Nanobody design against an HPr family phosphocarrier protein

The target is an HPr family phosphocarrier protein from Labrys: MLDMDRTLTGKALLTNTIGLHARPSVKLTQLAKRFQSTIRLALEESGPWIDAKSPVKVMRARAPKGSMLYFNVSGPDDEAALAAILALIEDKFGEE

The starting nanobody, numbered sequentially like the target: EVQLVESGGGLVQAGGSLRLSCVASGINANLNMMAWYRQPPGNERDWVATIVYDAAVYADSVKGRFTVSRDNAKNTLYLQMNSLEPEDTATYYCWDIIKAIWGQGTLVTVSS

In silico complex, binder last:
Amino acid sequence: MLDMDRTLTGKALLTNTIGLHARPSVKLTQLAKRFQSTIRLALEESGPWIDAKSPVKVMRARAPKGSMLYFNVSGPDDEAALAAILALIEDKFGEE
Amino acid sequence: EVQLVESGGGLVQAGGSLRLSCVASGINANLNMMAWYRQPPGNERDWVATIVYDAAVYADSVKGRFTVSRDNAKNTLYLQMNSLEPEDTATYYCWDIIKAIWGQGTLVTVSS
Repeated sequence: MLDMDRTLTGKALLTNTIGLHARPSVKLTQLAKRFQSTIRLALEESGPWIDAKSPVKVMRARAPKGSMLYFNVSGPDDEAALAAILALIEDKFGEE
Repeated sequence: EVQLVESGGGLVQAGGSLRLSCVASGINANLNMMAWYRQPPGNERDWVATIVYDAAVYADSVKGRFTVSRDNAKNTLYLQMNSLEPEDTATYYCWDIIKAIWGQGTLVTVSS
């Protein structure tokens, strides 16, 4: 009945050439949607936080190469979700 | 259509090793974003490990003991399990993260 109280956090530096452009944003949101956890993304540690499962919101962030992306994850599969998202970013979205 | 078939499970004594295989078949089969899960008897599926392109990450309970690898030429994902403990007893599943496809599972039993 209770939601998990904890929020798992992580961050990753965008090092891919085009940053969080259309295709990386689609890959990120497609991956995020596979997990039950709530996944939030920000360009600054203090927010504002956006839904990482929303392709429109993620694309609108328009984060360029060199941006630090902050993640908050809460839910039953939070560890697996964060691990997958950080791995995708670290591998430059499999595009380089 | 992509299909995943796990194999390599069996009975092993504590401290032993097993290597599980997950063979992907079908048009557009690829192993770029894959995970291993396990379901202990009477319990829910637990995350074991994830591999996204060249990056592999592991649940704390298996770090240092389990290794994920893949052979793209054979469309096969592997899970090398060392230093097995009775708590590792479960049905192991591979999972294609993006296509949301599960394999049928392979049973691993670790006895004392």

All structures and binding effects here are predicted from computer models, not measured.

Problem: Does V52I+Y53K+I98P+A100F impair the nanobody's binding?

Solution: Yes, predicted binding is impaired, and no reliable pose emerges. Originally, CDR2's V52 packs against target A87 and L88, and Y53 against target D91, F93 and G94. In CDR3, I98 touches target L31 and makes a backbone hydrogen bond to target R34, which A100 grazes. No single change can be blamed, and the starting design remains the running best.

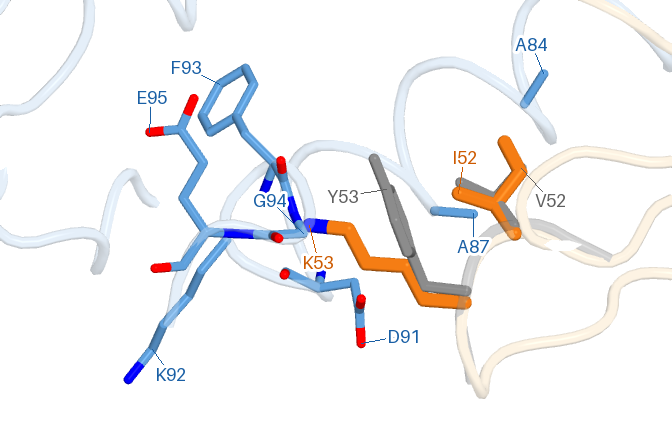
V52I and Y53K, overlaid on the earlier pose near target A87, D91 and F93, with old side chains gray, new ones orange and target residues blue. The close-ups each come from a single predicted structure, whose polar contacts are dashed; the text goes by what most predictions agree on, which may be fewer bonds.

Problem: What does I98Y do to binding?

Solution: It weakens predicted binding and is dropped. The placement becomes uncertain; perhaps a bulky ring fits poorly where isoleucine meets target L31 and R34.

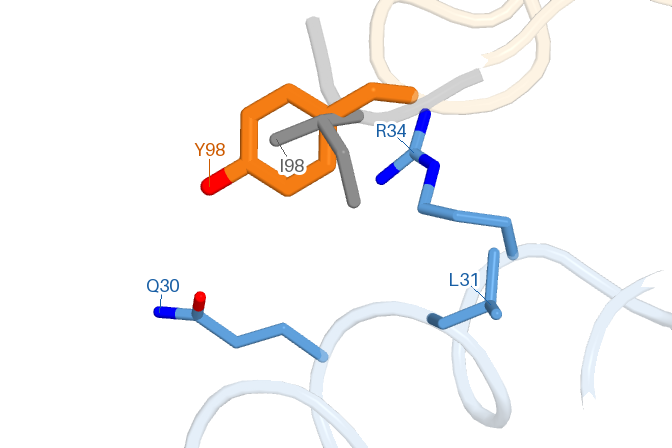
I98Y beside target Q30, L31 and R34.

Problem: Is the M33F+Y53W+A55G+W95L version a better binder than the running best?

Solution: No, it is predicted to be poorer, has no dependable pose and is discarded. Besides enlarging Y53, it alters CDR1's M33, which brushes target L31 and L88, and trims A55's contact with target A87 and W95's with target R34 and F35. These effects cannot be separated.

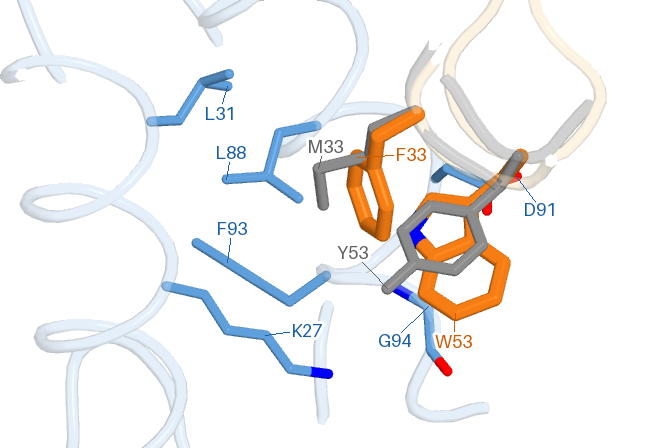
Y53W and M33F, overlaid on the earlier pose near target L31, L88 and F93.

Problem: What does T50Y do to the strength of the complex?

Solution: It weakens the modelled complex, so T50 stays. This CDR2 threonine rests on target A84, where tyrosine may be too large, though no trustworthy pose confirms that.

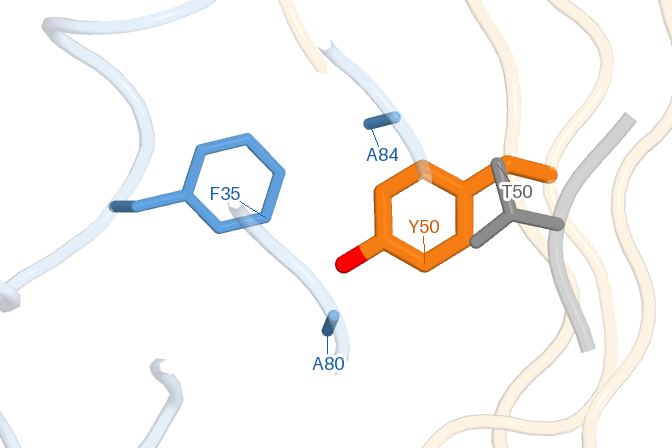
T50Y beside target F35, A80 and A84.

Problem: Does V52K impair binding?

Solution: Yes, predicted binding is impaired, the pose is unresolved and the change is dropped. Valine covers nonpolar target A87 and L88, probably a costly place to bury a charge.

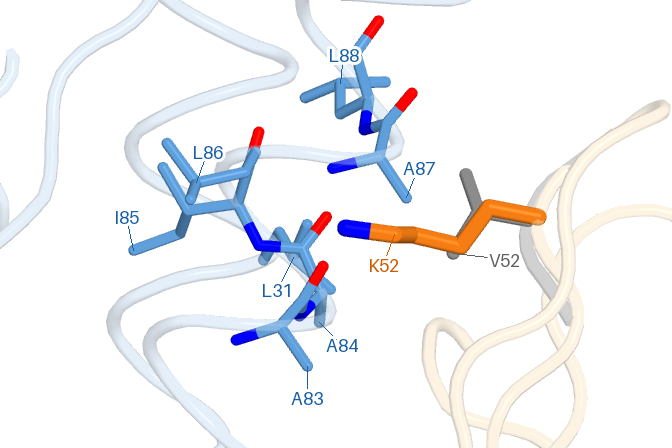
V52K, overlaid on the earlier pose near target A84, A87 and L88.

Problem: What does M33Y do to binding?

Solution: It greatly strengthens predicted binding and joins the running best. Where methionine only skims target L31 and L88, tyrosine packs against L31. The binder's V52 also gains contact with target A84, and its A55 with target E90, suggesting that the ring helps seat the whole interface.

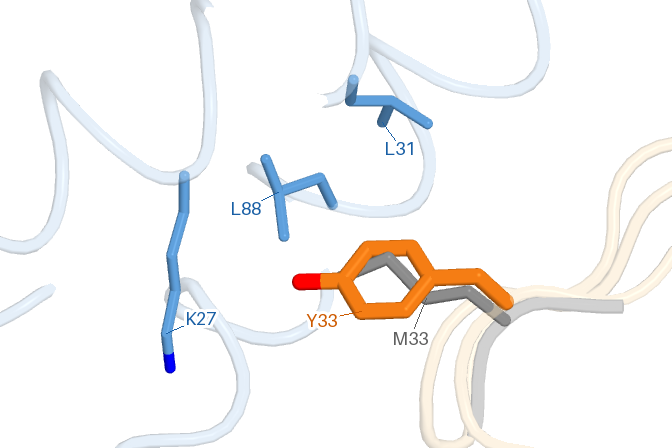
M33Y beside target K27, L31 and L88.

Problem: Is the Y53H version a better binder than the running best?

Solution: No, it is predicted to be far poorer, so Y53 stays. Tyrosine now spans target L88, D91, F93 and G94. Histidine gives no convincing pose, and its smaller, more polar ring may cover this patch inadequately.

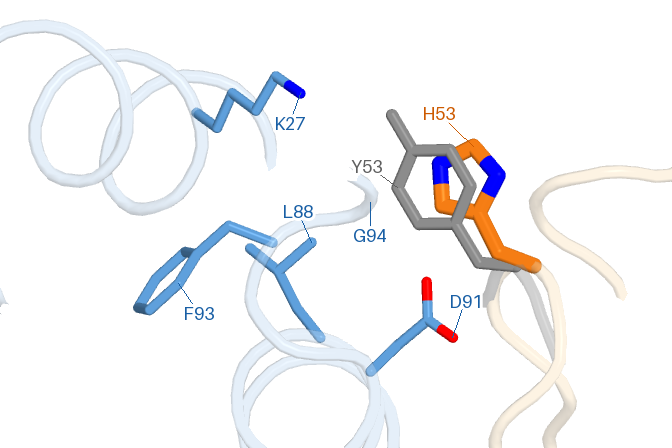
Y53H beside target L88, D91, F93 and G94.

Problem: What does Y33F+Y53D+V57I+W95Y do to the strength of the complex?

Solution: It greatly weakens the modelled complex, leaves the pose uncertain and is rejected. The replaced residues contact target L31 (Y33), A83 and A87 (V57), F35 (W95) and the patch around F93 (Y53). Aspartate might repel target D91, but that change is not isolated.

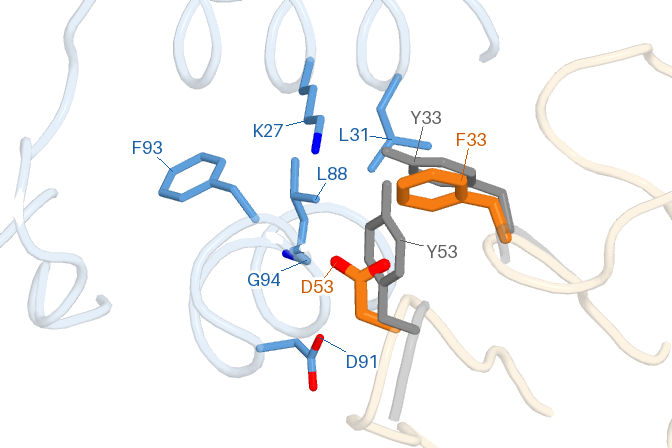
Y53D and Y33F, overlaid on the earlier pose near target L31, D91 and F93.

Problem: Does Y53K impair binding?

Solution: Yes, predicted binding is severely impaired, with no reliable pose, and Y53 stays. Lysine could in principle pair with target D91, but tyrosine's broad packing against target L88 and F93 apparently matters more.

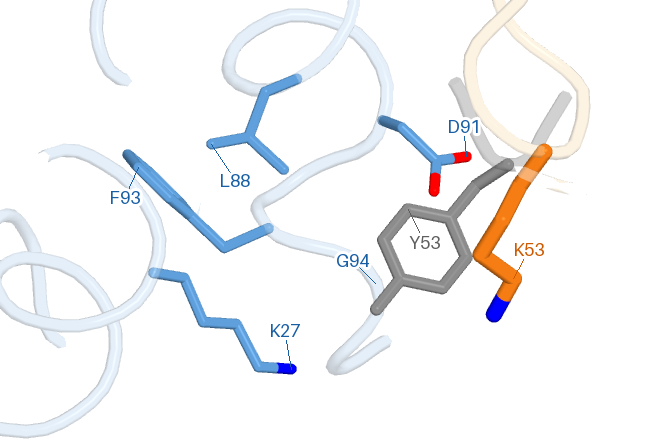
Y53K beside target L88, D91 and F93.

Problem: What does A55G do to binding?

Solution: It sharply weakens predicted binding and is dropped. In CDR2, alanine packs against target A87, E90 and D91, whereas glycine only grazes A87 and D91. The binder's I98 also loses target L31, so removing a methyl group and loosening the backbone may unsettle distant contacts.

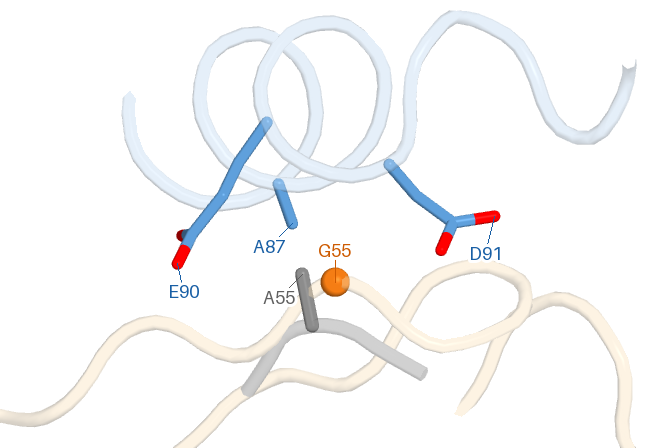
A55G beside target A87, E90 and D91.

Problem: Is the V57R version a better binder than the running best?

Solution: Yes, it is predicted to be far better and becomes the running best. Valine in CDR2 touches target A83 and A87. Arginine lies along target A83 and L86 and forms a salt bridge with target E90, its long chain supplying both packing and a polar tip.

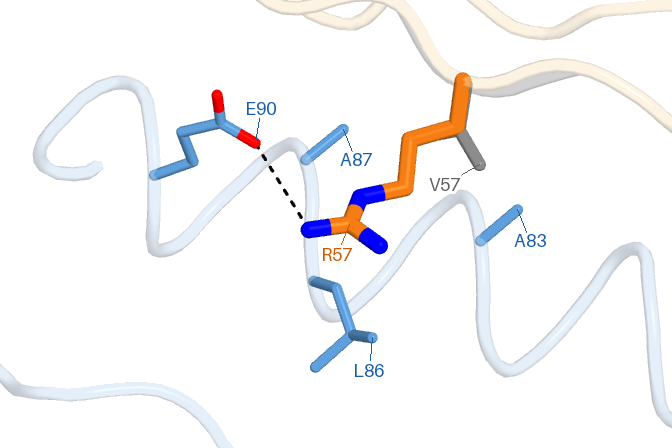
V57R beside target A83, L86, A87 and E90.

Problem: What does V52I+A55S+I98E+A100Q do to the strength of the complex?

Solution: It strengthens the modelled complex, and all four changes carry forward. I52 retains valine's contacts with target A84, A87 and L88. S55 keeps alanine's packing and adds side-chain and backbone hydrogen bonds to target D91. E98 gives up target L31 and the backbone bond to target R34, which it now barely reaches, while Q100 packs against R34 where alanine only brushed it. The credit belongs to the set.

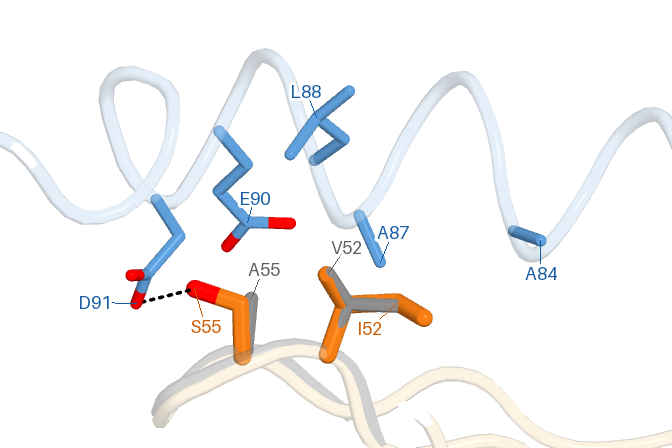
V52I and A55S beside target A84, A87, L88 and D91.

Problem: Does R57Q impair binding?

Solution: No, predicted binding is left essentially intact, and R57 stays. Glutamine packs against target A83 and A87 and replaces the salt bridge to target E90 with a hydrogen bond. Reaching E90 with a polar group thus seems to matter more than charge.

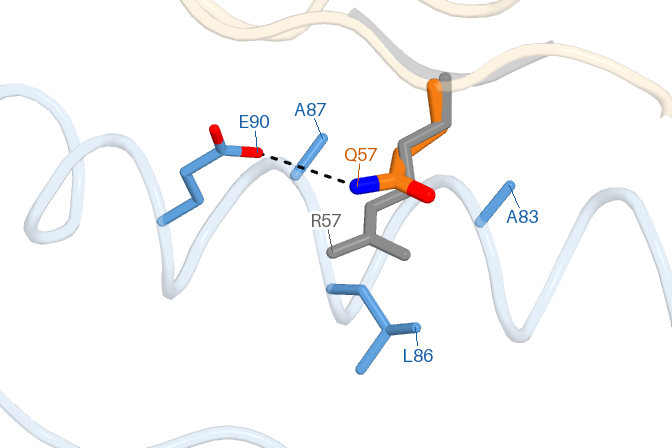
R57Q beside target A83, L86, A87 and E90.

Problem: What does Y33H+I52F+D54Q+R57N do to binding?

Solution: It greatly weakens predicted binding, yields no dependable pose and is discarded. D54Q removes a negative charge near target D91, to which D54 makes a backbone hydrogen bond. Any relief may be outweighed by poorer packing on target L31, crowding at target A87 or shorter reach toward target E90.

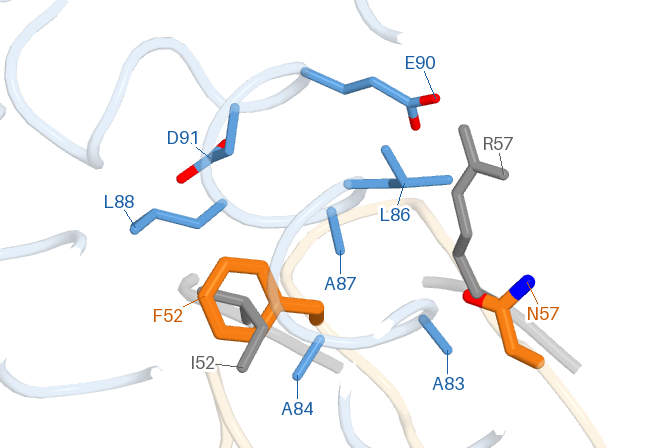
I52F and R57N beside target A84, A87, L88 and E90.

Problem: Is the Y33F version a better binder than the running best?

Solution: No, they are predicted to be on par, and Y33 stays. The hydroxyl appears dispensable. Phenylalanine touches target L31 only lightly, so that contact alone does not explain the value of a ring here.

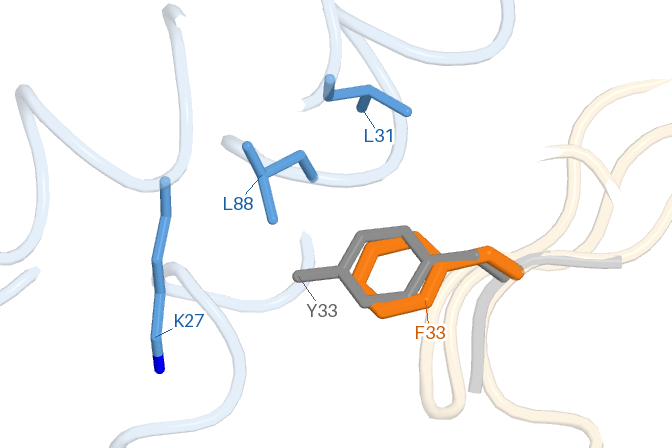
Y33F beside target K27, L31 and L88.

Problem: What does T50R+I52L+Y53T+S55K do to the strength of the complex?

Solution: It greatly weakens the modelled complex and is rejected, with the pose unresolved. Long, charged side chains replace small ones against target A84 and D91, and the branching shifts over target A87 and L88. Y53's ring also goes, with the hydrogen bond it now makes to target K27. Any of these could contribute.

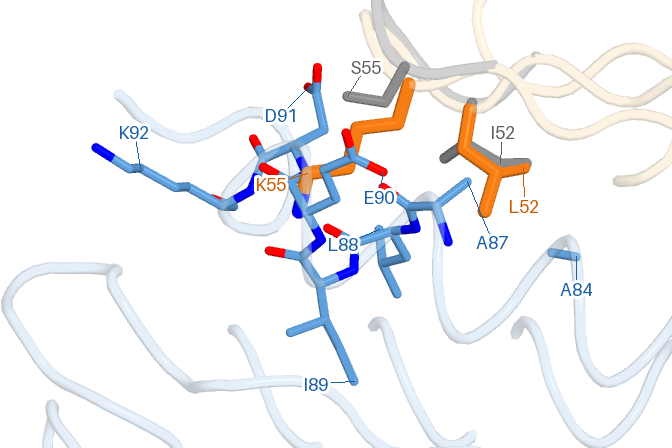
I52L and S55K, overlaid on the earlier pose near target A87, L88 and D91.

Problem: Does T50D+I52F+Y53D+E98Y impair binding?

Solution: Yes, predicted binding is severely impaired, and the set is dropped. Acids replace residues facing target A84 and D91, while rings replace those facing target A87 and R34. Charge mismatch and crowding are both plausible, but no reliable pose distinguishes them.

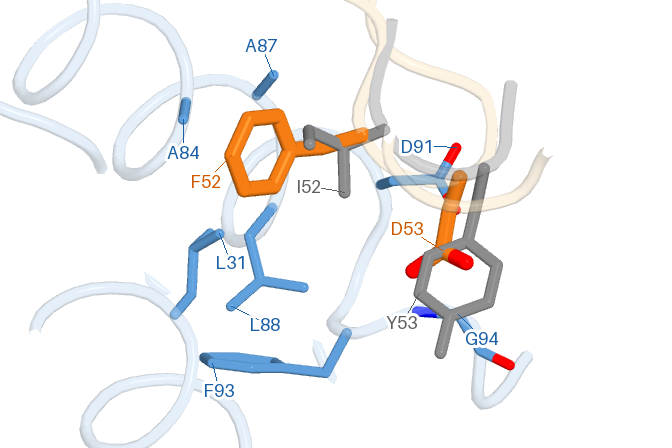
I52F and Y53D, overlaid on the earlier pose near target A87, L88, D91 and F93.

The overall best carries M33Y+V52I+A55S+V57R+I98E+A100Q, has a confidently modelled interface and is predicted to bind far better than the start: EVQLVESGGGLVQAGGSLRLSCVASGINANLNYMAWYRQPPGNERDWVATIIYDSARYADSVKGRFTVSRDNAKNTLYLQMNSLEPEDTATYYCWDIEKQIWGQGTLVTVSS

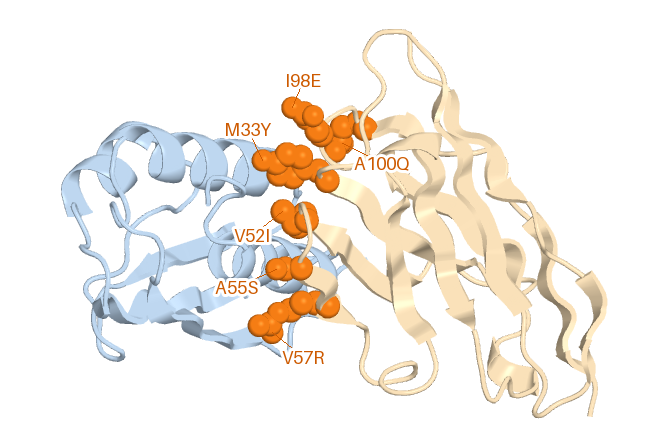
The final complex, with the target pale blue, the binder pale orange and the changed side chains as orange spheres.

The predictions favor close packing along the target helix from E79 to D91, with polar partners for its acidic E90 and D91. On the binder, framework W47 covers target E79, A80 and A83, while compact T50 and branched, nonpolar I52 cover target A84, A87 and L88. Position 55 suits alanine or serine, the latter hydrogen bonding to target D91. Position 57 suits arginine or glutamine, long enough to reach target E90.

The models also favor tyrosine or phenylalanine at binder position 33, by target L31, and tyrosine at 53, against target L88 and the loop residues F93 and G94. In CDR3, I97 packs against target R34 and F35, and Q100 against R34. They disfavor tyrosine at binder positions 50 and 98, lysine at 52, histidine or lysine at 53, and glycine at 55.